# A nanobody against the helical face of a YcfA family protein

The surface this nanobody covers is one side of a helix near the start of a YcfA family protein, together with the loop that follows it and the end of the chain. It mixes hydrophobic side chains with charges of both signs.

Target sequence: MPAWKAIKWRELVIFLKEAGFEGPYSGGKHQYLVKGELKLTIPNPHEADISIGLLSKILKQAHISRDEWEKL

Starting nanobody: QVQLQESGGGLVQAGGSLKLSCTASGLTDFIIRMGWFRQIARKKREFVASIHTIRRTTNYLDSVKGRFIISRDDAKNTLYLQMNSLKPEDTAVYYCAALVSARRSLVGGEADYWGQGTQVTVSS

Folding the sequences together gives this model.
């Protein structure tokens, strides 16, 4: 299960895909995932963890609650 | 855009062990699950074992539980199957499989990518 803490970029993408998103796609400076009409901007791949603060912002934009995230 | 290459098959006596390897190359960052299937002569291909690349949760065919161990080395993009206490019934071509799709299931017999297979023969 994904944890509510800093995570790797690959882990973020895999769990978002399991939540129904497709991608990632390149949009220039940013990458994004898509679910229906929703276009979700995510950071480009890097070795540094995605902070819990950034994770929280991404999941809010994705309309994924903490409970839903932890049950993935 | 993912290539899978198996190795480690061969001839072994009943009760023996083999370790299969499967190296993934190409766009491997998005592989969600990997697994092993086998095809016994004149039978359809059957699921053997699977592993989630992040959660590390595993599933096994009932007849291999306790004898086979699936594992993965993330740094090498390599999947393993340690096969112990081998029986003549385990004789088959073993295939590596990978899923990049979240909606498909290895346990259900589905895969996005397949390897070419490696022969395992267990003699009496």
């Amino acid at each position: 299960m994904p944890a509510w803490k800093a995570i790797k970029w690959r882990e973020l993408v895999i769990f978002l895909k399991e939540a129904g998103f497709e991608g990632p796609y390149s949009g220039g400076k940013h990458q994004y995932l898509v679910k229906g009409e929703l276009k979700l901007t995510i950071p480009n791949p890097h070795e540094a963890d995605i902070s819990i603060g950034l994770l929280s912002k991404i999941l809010k934009q994705a309309h994924i609650s903490r409970d839903e995230w932890e049950k993935l | 855009q993912v290539q899978l290459q198996e190795s480690g098959g061969g001839l072994v006596q009943a009760g023996g062990s083999l370790k299969l390897s499967c190296t993934a190359s190409g766009l491997t960052d998005f592989i969600i699950r990997m697994g092993w299937f086998r095809q016994i002569a004149r039978k359809k291909r059957e699921f053997v074992a699977s592993i989630h690349t992040i959660r590390r949760t595993t599933n096994y065919l009932d007849s291999v539980k306790g004898r086979f161990i699936i594992s993965r080395d993330d740094a090498k993009n390599t999947l393993y199957l340690q096969m112990n206490s081998l029986k003549p019934e385990d004789t088959a071509v073993y295939y590596c499989a990978a899923l990049v799709s979240a909606r498909r299931s290895l346990v259900g017999g589905e895969a996005d990518y397949w390897g070419q297979g490696t022969q395992v023969t267990v003699s009496s």

Every structure and binding outcome here comes from prediction, and none has been measured. Residues are numbered sequentially along each chain, not by an antibody scheme. Each variant is built from and compared with the parent, the best design up to that point, and changes are always to the binder.

At the outset, the binder's CDR1 loop lies by target Trp9, Arg10 and Pro24. CDR2 meets the helix from target Arg10 to Glu18, and CDR3 reaches target Lys17 and Glu18.

## CDR2 and its neighbors on the helix

What does Ile54Phe + Arg55Thr do to the starting design?

Result: The pair is predicted to be damaging, and the variant cannot be placed reliably on the target. In the parent, Ile54 rests against target Glu11, Ile14 and Phe15. Arg55 lies on target Phe15, forms a salt bridge with Glu18 and hydrogen-bonds to the backbone of Leu72. A ring may crowd the first site, and threonine lacks the reach and charge for the second, so either could be responsible.

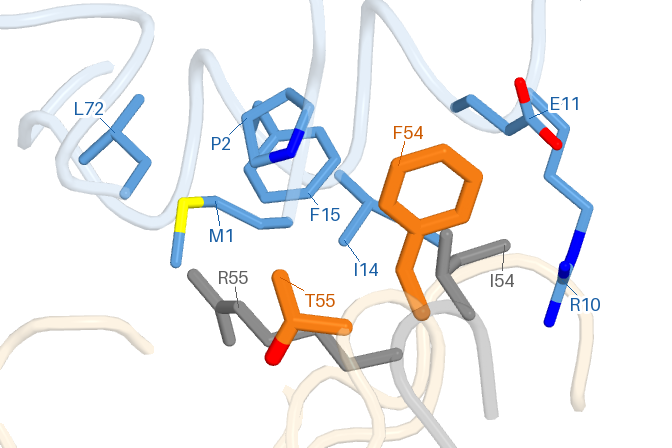
Ile54Phe + Arg55Thr near target Glu11, Ile14, Phe15 and Leu72, with old side chains gray, new ones orange and target residues blue. In every panel, a dashed line is a polar contact in that particular model; a bond that most other predictions lack is treated as absent in the text.

How does Ile54Pro fare by itself?

Result: The calculation disfavors it and again finds no dependable binding arrangement. Proline probably cannot cover target Ile14 and Phe15 as the branched isoleucine does, and its constrained backbone may also reshape CDR2.

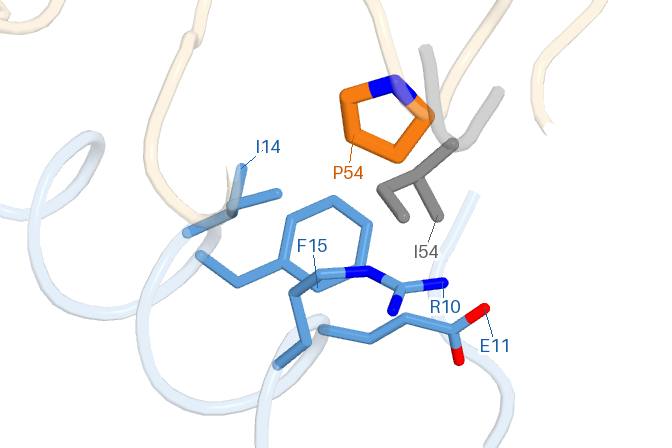
Ile54Pro beside target Arg10, Glu11, Ile14 and Phe15.

What comes of Arg33Tyr + Thr53Ser?

Result: This variant is predicted to be advantageous and becomes the parent. Arg33 had a salt bridge with target Glu18, which Tyr33 only grazes. Thr53 had a hydrogen bond to target Arg10, whereas Ser53 just brushes Arg10 and Ile14. These losses do not explain the gain. Since binder Arg55 also pairs with target Glu18, another positive charge there may be dispensable.

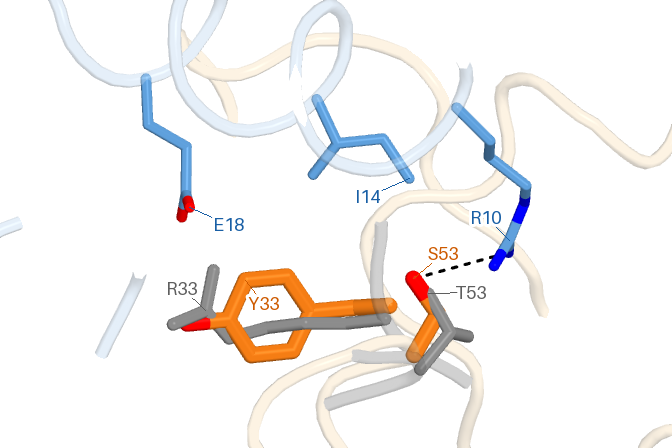
Arg33Tyr + Thr53Ser with target Arg10, Ile14 and Glu18.

## CDR1 and the neighboring CDR2 positions

What happens with Ile31Trp?

Result: It is predicted to be tolerated, with no real gain, so the parent stays. Like isoleucine, tryptophan makes only glancing contact with target Arg10 and Ile14, suggesting that the extra bulk finds nothing to fill. Nearby, binder Phe30 gains contact with target Lys17 and binder Ile32 loses its contact with target Ile14. The framework's Arg72 also no longer sits near the like charge of target Arg10.

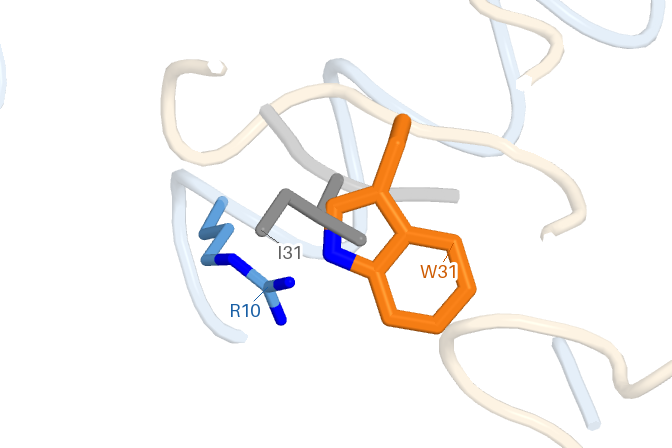
Ile31Trp next to target Arg10.

How does the calculation treat Phe30Glu + Ile54Tyr?

Result: It strongly disfavors the pair, and the modelled complex is too uncertain to yield contacts. Phe30 sat against target Trp9, Val13 and Pro24, a nonpolar patch that should be unwelcoming to glutamate's charge. Tyr54 meanwhile brings a large ring to the site by target Ile14 and Phe15. Their effects cannot be separated.

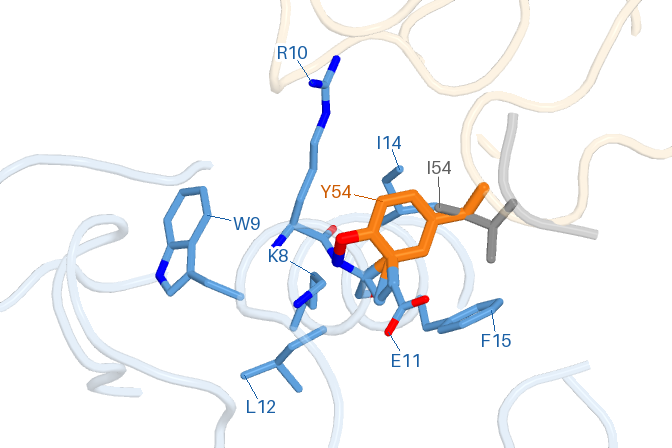
Ile54Tyr among target Arg10, Glu11, Ile14 and Phe15.

What is the effect of Thr28Val + Asp29Arg?

Result: The calculation is indifferent, and neither change is kept. Residue 28 skims target Arg10 as either threonine or valine. Arg29 leans on target Trp9 where Asp29 leaned on Arg10, but the backbone hydrogen bond to Arg10 persists. That bond needs no particular side chain, which may be why even a charge reversal makes little difference.

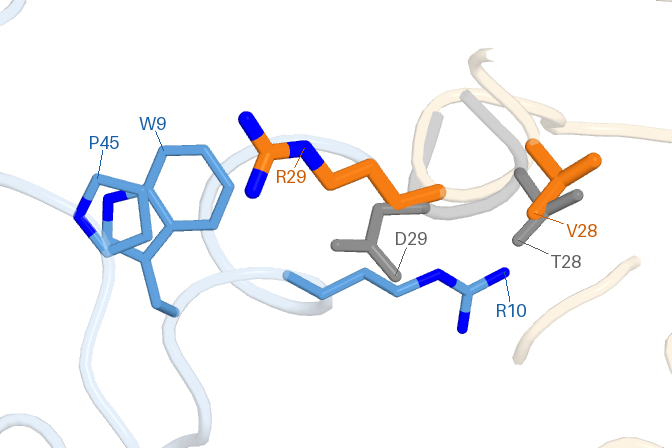
Thr28Val + Asp29Arg near target Trp9, Arg10 and Pro45.

Where does Ile31Met + Arg55Trp lead?

Result: This combination is predicted to be severely damaging, with no trustworthy placement on the target. Ile31 had little contact with target Arg10 and Ile14, and its position has already accepted tryptophan. Suspicion therefore falls on Trp55, which cannot reproduce arginine's salt bridge with target Glu18, though that change is not tested alone.

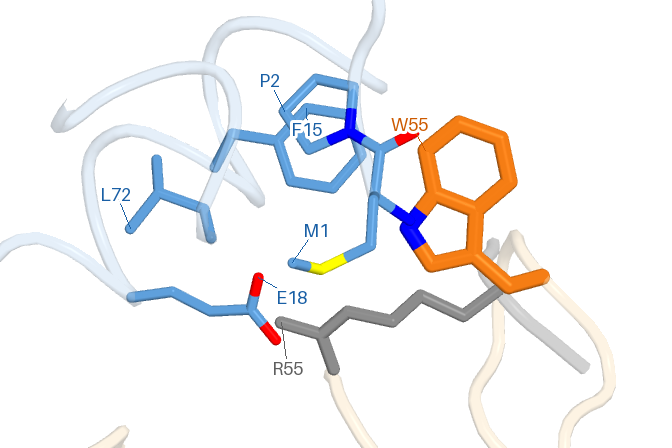
Arg55Trp with target Met1, Pro2, Phe15, Glu18 and Leu72.

What does adding a hydroxyl through Phe30Tyr do?

Result: The change is predicted to be tolerated, and the parent is retained. Tyr30 still lies against target Trp9 and Pro24, though no longer against Val13. The two rings seem to occupy this patch in much the same way.

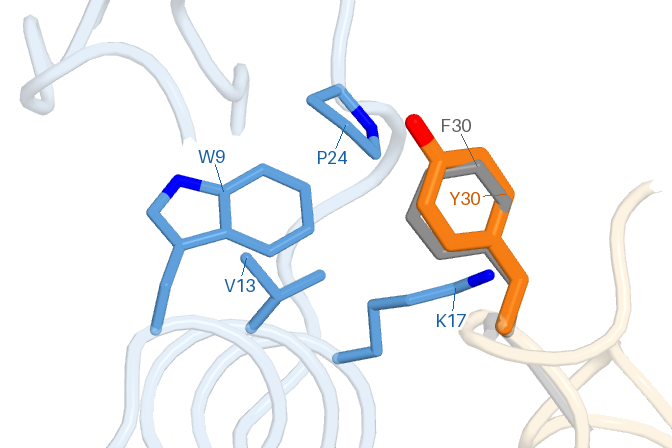
Phe30Tyr against target Trp9, Val13, Lys17 and Pro24.

## CDR3 and the edges of the site

Does Arg103Lys matter?

Result: It is predicted to be neutral and is not carried forward. Lysine keeps the positive charge and preserves the salt bridge that Arg103 makes with target Glu22, in the loop after the helix.

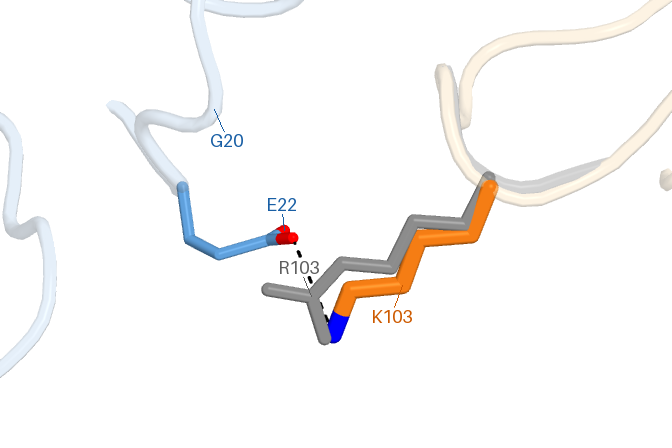
Arg103Lys near target Gly20 and Glu22.

What about Asp29Met + Arg103Gln?

Result: The calculation neither favors nor disfavors this variant, so the parent stands. Met29 rests on target Trp9 and keeps the backbone hydrogen bond to Arg10. Gln103 gives up the salt bridge with target Glu22 and only brushes Lys17 and Gly20. Binder Phe30 also loses contact with target Val13, and binder Ile32 with target Glu18. The bridge at this edge appears to be worth little, unless methionine offsets its loss.

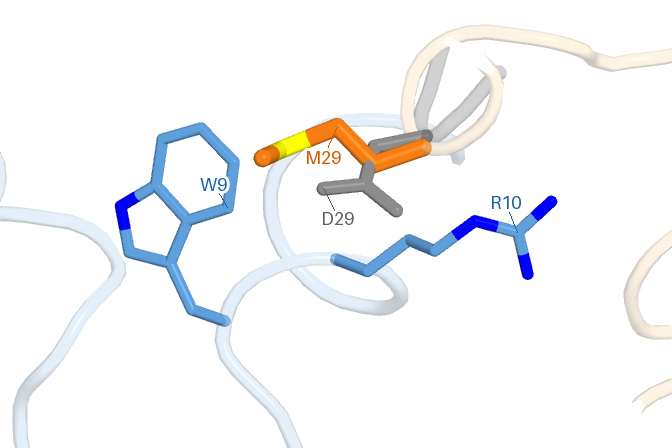
Asp29Met beside target Trp9 and Arg10.

How does Ile54Gly + Ala102Tyr turn out?

Result: It is heavily disfavored, and the calculation cannot settle on a credible complex. Glycine removes the side chain that covered target Glu11, Ile14 and Phe15. Tyrosine introduces a large ring where the small Ala102 fitted against target Glu18. A gap at one site, crowding at the other, or both could account for this.

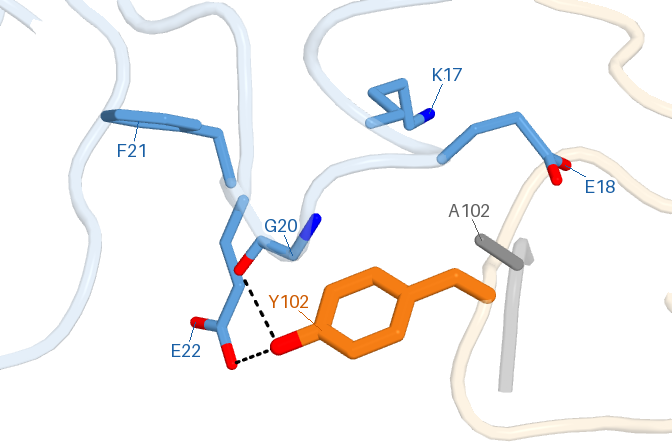
Ala102Tyr alongside target Lys17, Glu18, Phe21 and Glu22.

## From the Trp9 patch along the helix

What follows from Phe30Gly alone?

Result: It is predicted to be highly advantageous, and this variant becomes the parent. The ring's contacts with target Trp9, Val13 and Pro24 give way to faint ones between Gly30 and target Ile14, Lys17, Gly23 and Pro24. Binder Asp29 now rests on target Trp9 and binder Ile54 on target Arg10, while binder Ala102 eases off target Glu18.

One inference is that a ring here, whether phenylalanine or tyrosine, keeps CDR1 from seating well. Glycine's small size and flexible backbone may let the loop settle.

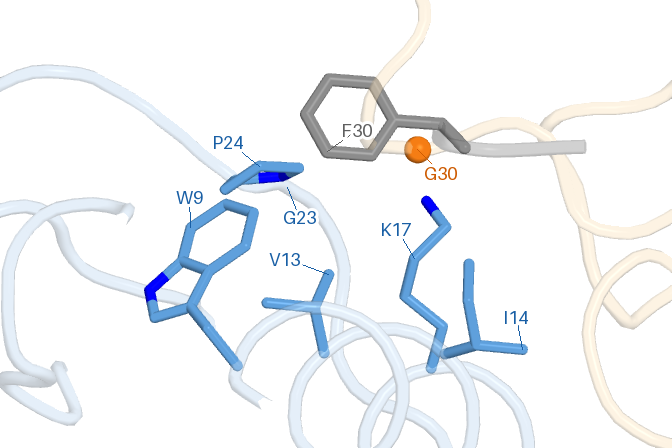
Phe30Gly with target Trp9, Val13, Ile14, Lys17, Gly23 and Pro24.

What does Gly30Phe + Ile54Val do to this parent?

Result: The calculation disfavors it by a wide margin. Phe30 returns to target Trp9, Val13 and Pro24, and binder Ala102 to target Glu18, but binder Ile31 loses a backbone hydrogen bond to target Arg10. Val54 keeps isoleucine's contacts with target Glu11, Ile14 and Phe15, though not with Arg10. The restored ring is the likelier cause, given the effect of removing it alone.

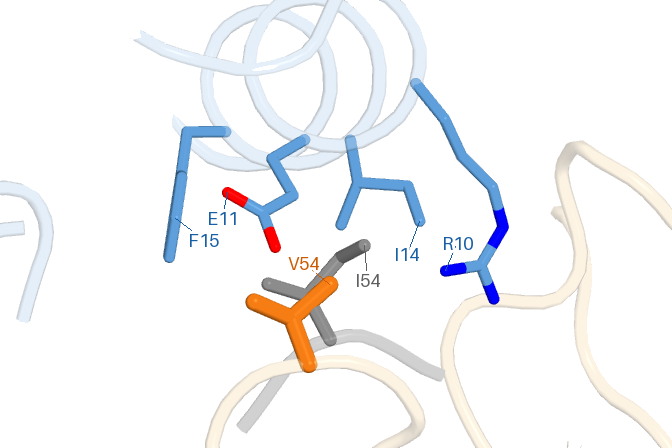
Ile54Val facing target Arg10, Glu11, Ile14 and Phe15.

How does Gly30Phe + Ser53Thr compare?

Result: It too is predicted to be very damaging. Thr53 regains the hydrogen bond to target Arg10, Phe30 lies on target Trp9 and Pro24, and binder Ala102 again meets target Glu18. However, binder Asp29 comes away from target Trp9, and binder Ile32 from target Lys17 and Glu18. This fits the idea that the ring displaces its CDR1 neighbors.

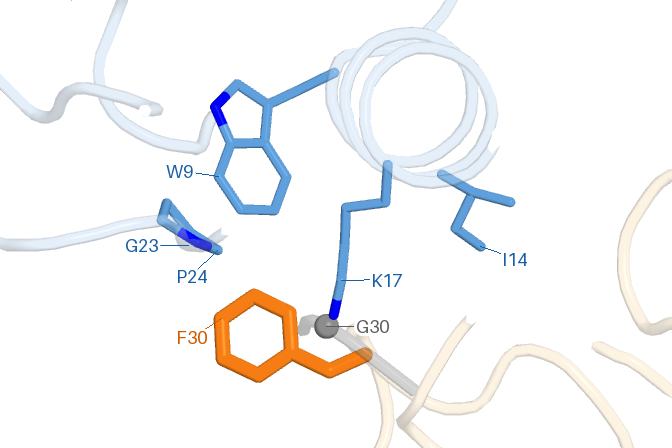
Gly30Phe near target Trp9, Ile14, Lys17, Gly23 and Pro24.

What is the outcome of Arg55Asn + Ala102Trp?

Result: The pair is strongly disfavored, and its position on the target is left uncertain. Asparagine is uncharged and probably too short to span target Phe15, Glu18 and Leu72 as Arg55 does. Tryptophan may not fit where Ala102 lightly touches target Lys17 and Glu18. Neither change can be singled out.

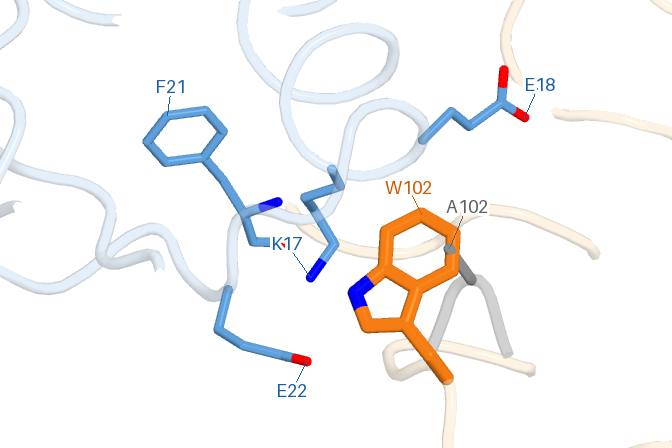
Ala102Trp near target Lys17, Glu18, Phe21 and Glu22, with the variant laid onto the parent's pose.

What happens with Ser53Thr + Ile54Val?

Result: The calculation favors this variant, and both changes are kept. Thr53 hydrogen-bonds to target Arg10, which Ser53 only grazed. Val54 drops isoleucine's contact with Arg10 but still covers target Glu11, Ile14 and Phe15, while binder Ile32 loses contact with target Glu18. The hydrogen bond and a trimmer branched side chain may suit each other, though neither is isolated. Each also appeared in a disfavored variant with Gly30Phe, which further implicates the ring in those results.

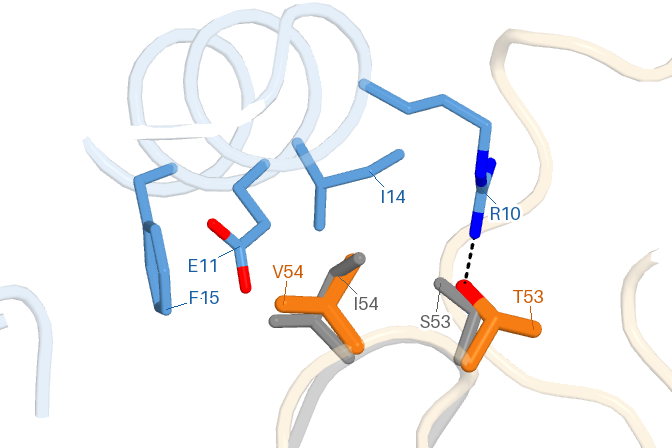
Ser53Thr + Ile54Val with target Arg10, Glu11, Ile14 and Phe15.

## What this target wants from a binder

That last variant is the best overall. It differs from the start by Phe30Gly + Arg33Tyr + Ile54Val, is predicted to be far better, and has a confidently modelled interface.

Final nanobody: QVQLQESGGGLVQAGGSLKLSCTASGLTDGIIYMGWFRQIARKKREFVASIHTVRRTTNYLDSVKGRFIISRDDAKNTLYLQMNSLKPEDTAVYYCAALVSARRSLVGGEADYWGQGTQVTVSS

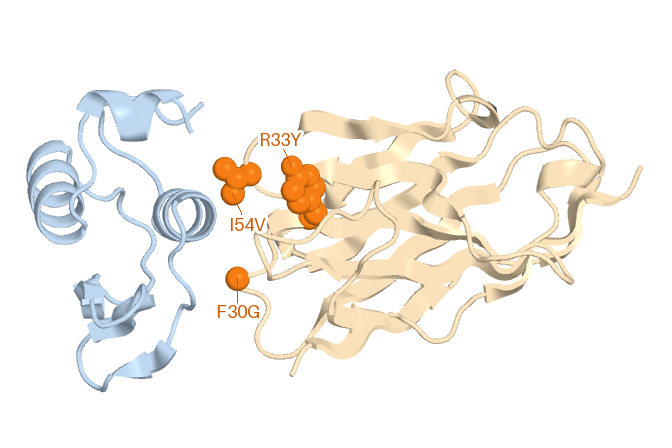
The whole final complex, with the target pale blue, the binder pale orange and side chains that differ from the start as orange spheres.

The predictions favor glycine at binder position 30 over an aromatic ring, the clearest lesson from a lone change. CDR1 then holds target Arg10 through the backbones of residues 29 and 31, while Asp29 rests on target Trp9 and Ile32 on target Ile14 and Lys17.

In CDR2, they favor a branched hydrophobic side chain, valine or isoleucine, at 54 over target Ile14 and Phe15, and a long, positive arginine at 55 reaching target Phe15, Glu18 and Leu72. Hydrogen bonds complete the interface: binder Thr53 to target Arg10, binder His52 to target Glu18, and the backbone of binder Val100 to target Lys17. With Phe30 still in place, side chains at 28, 29, 31 and 103 vary with little predicted effect, and the best design needs no salt bridge from 33.

The predictions argue against proline at 54. They also caution against glycine or an aromatic ring at 54, glutamate at 30, replacing Arg55, and large rings at 102, although each of these is seen only alongside another change.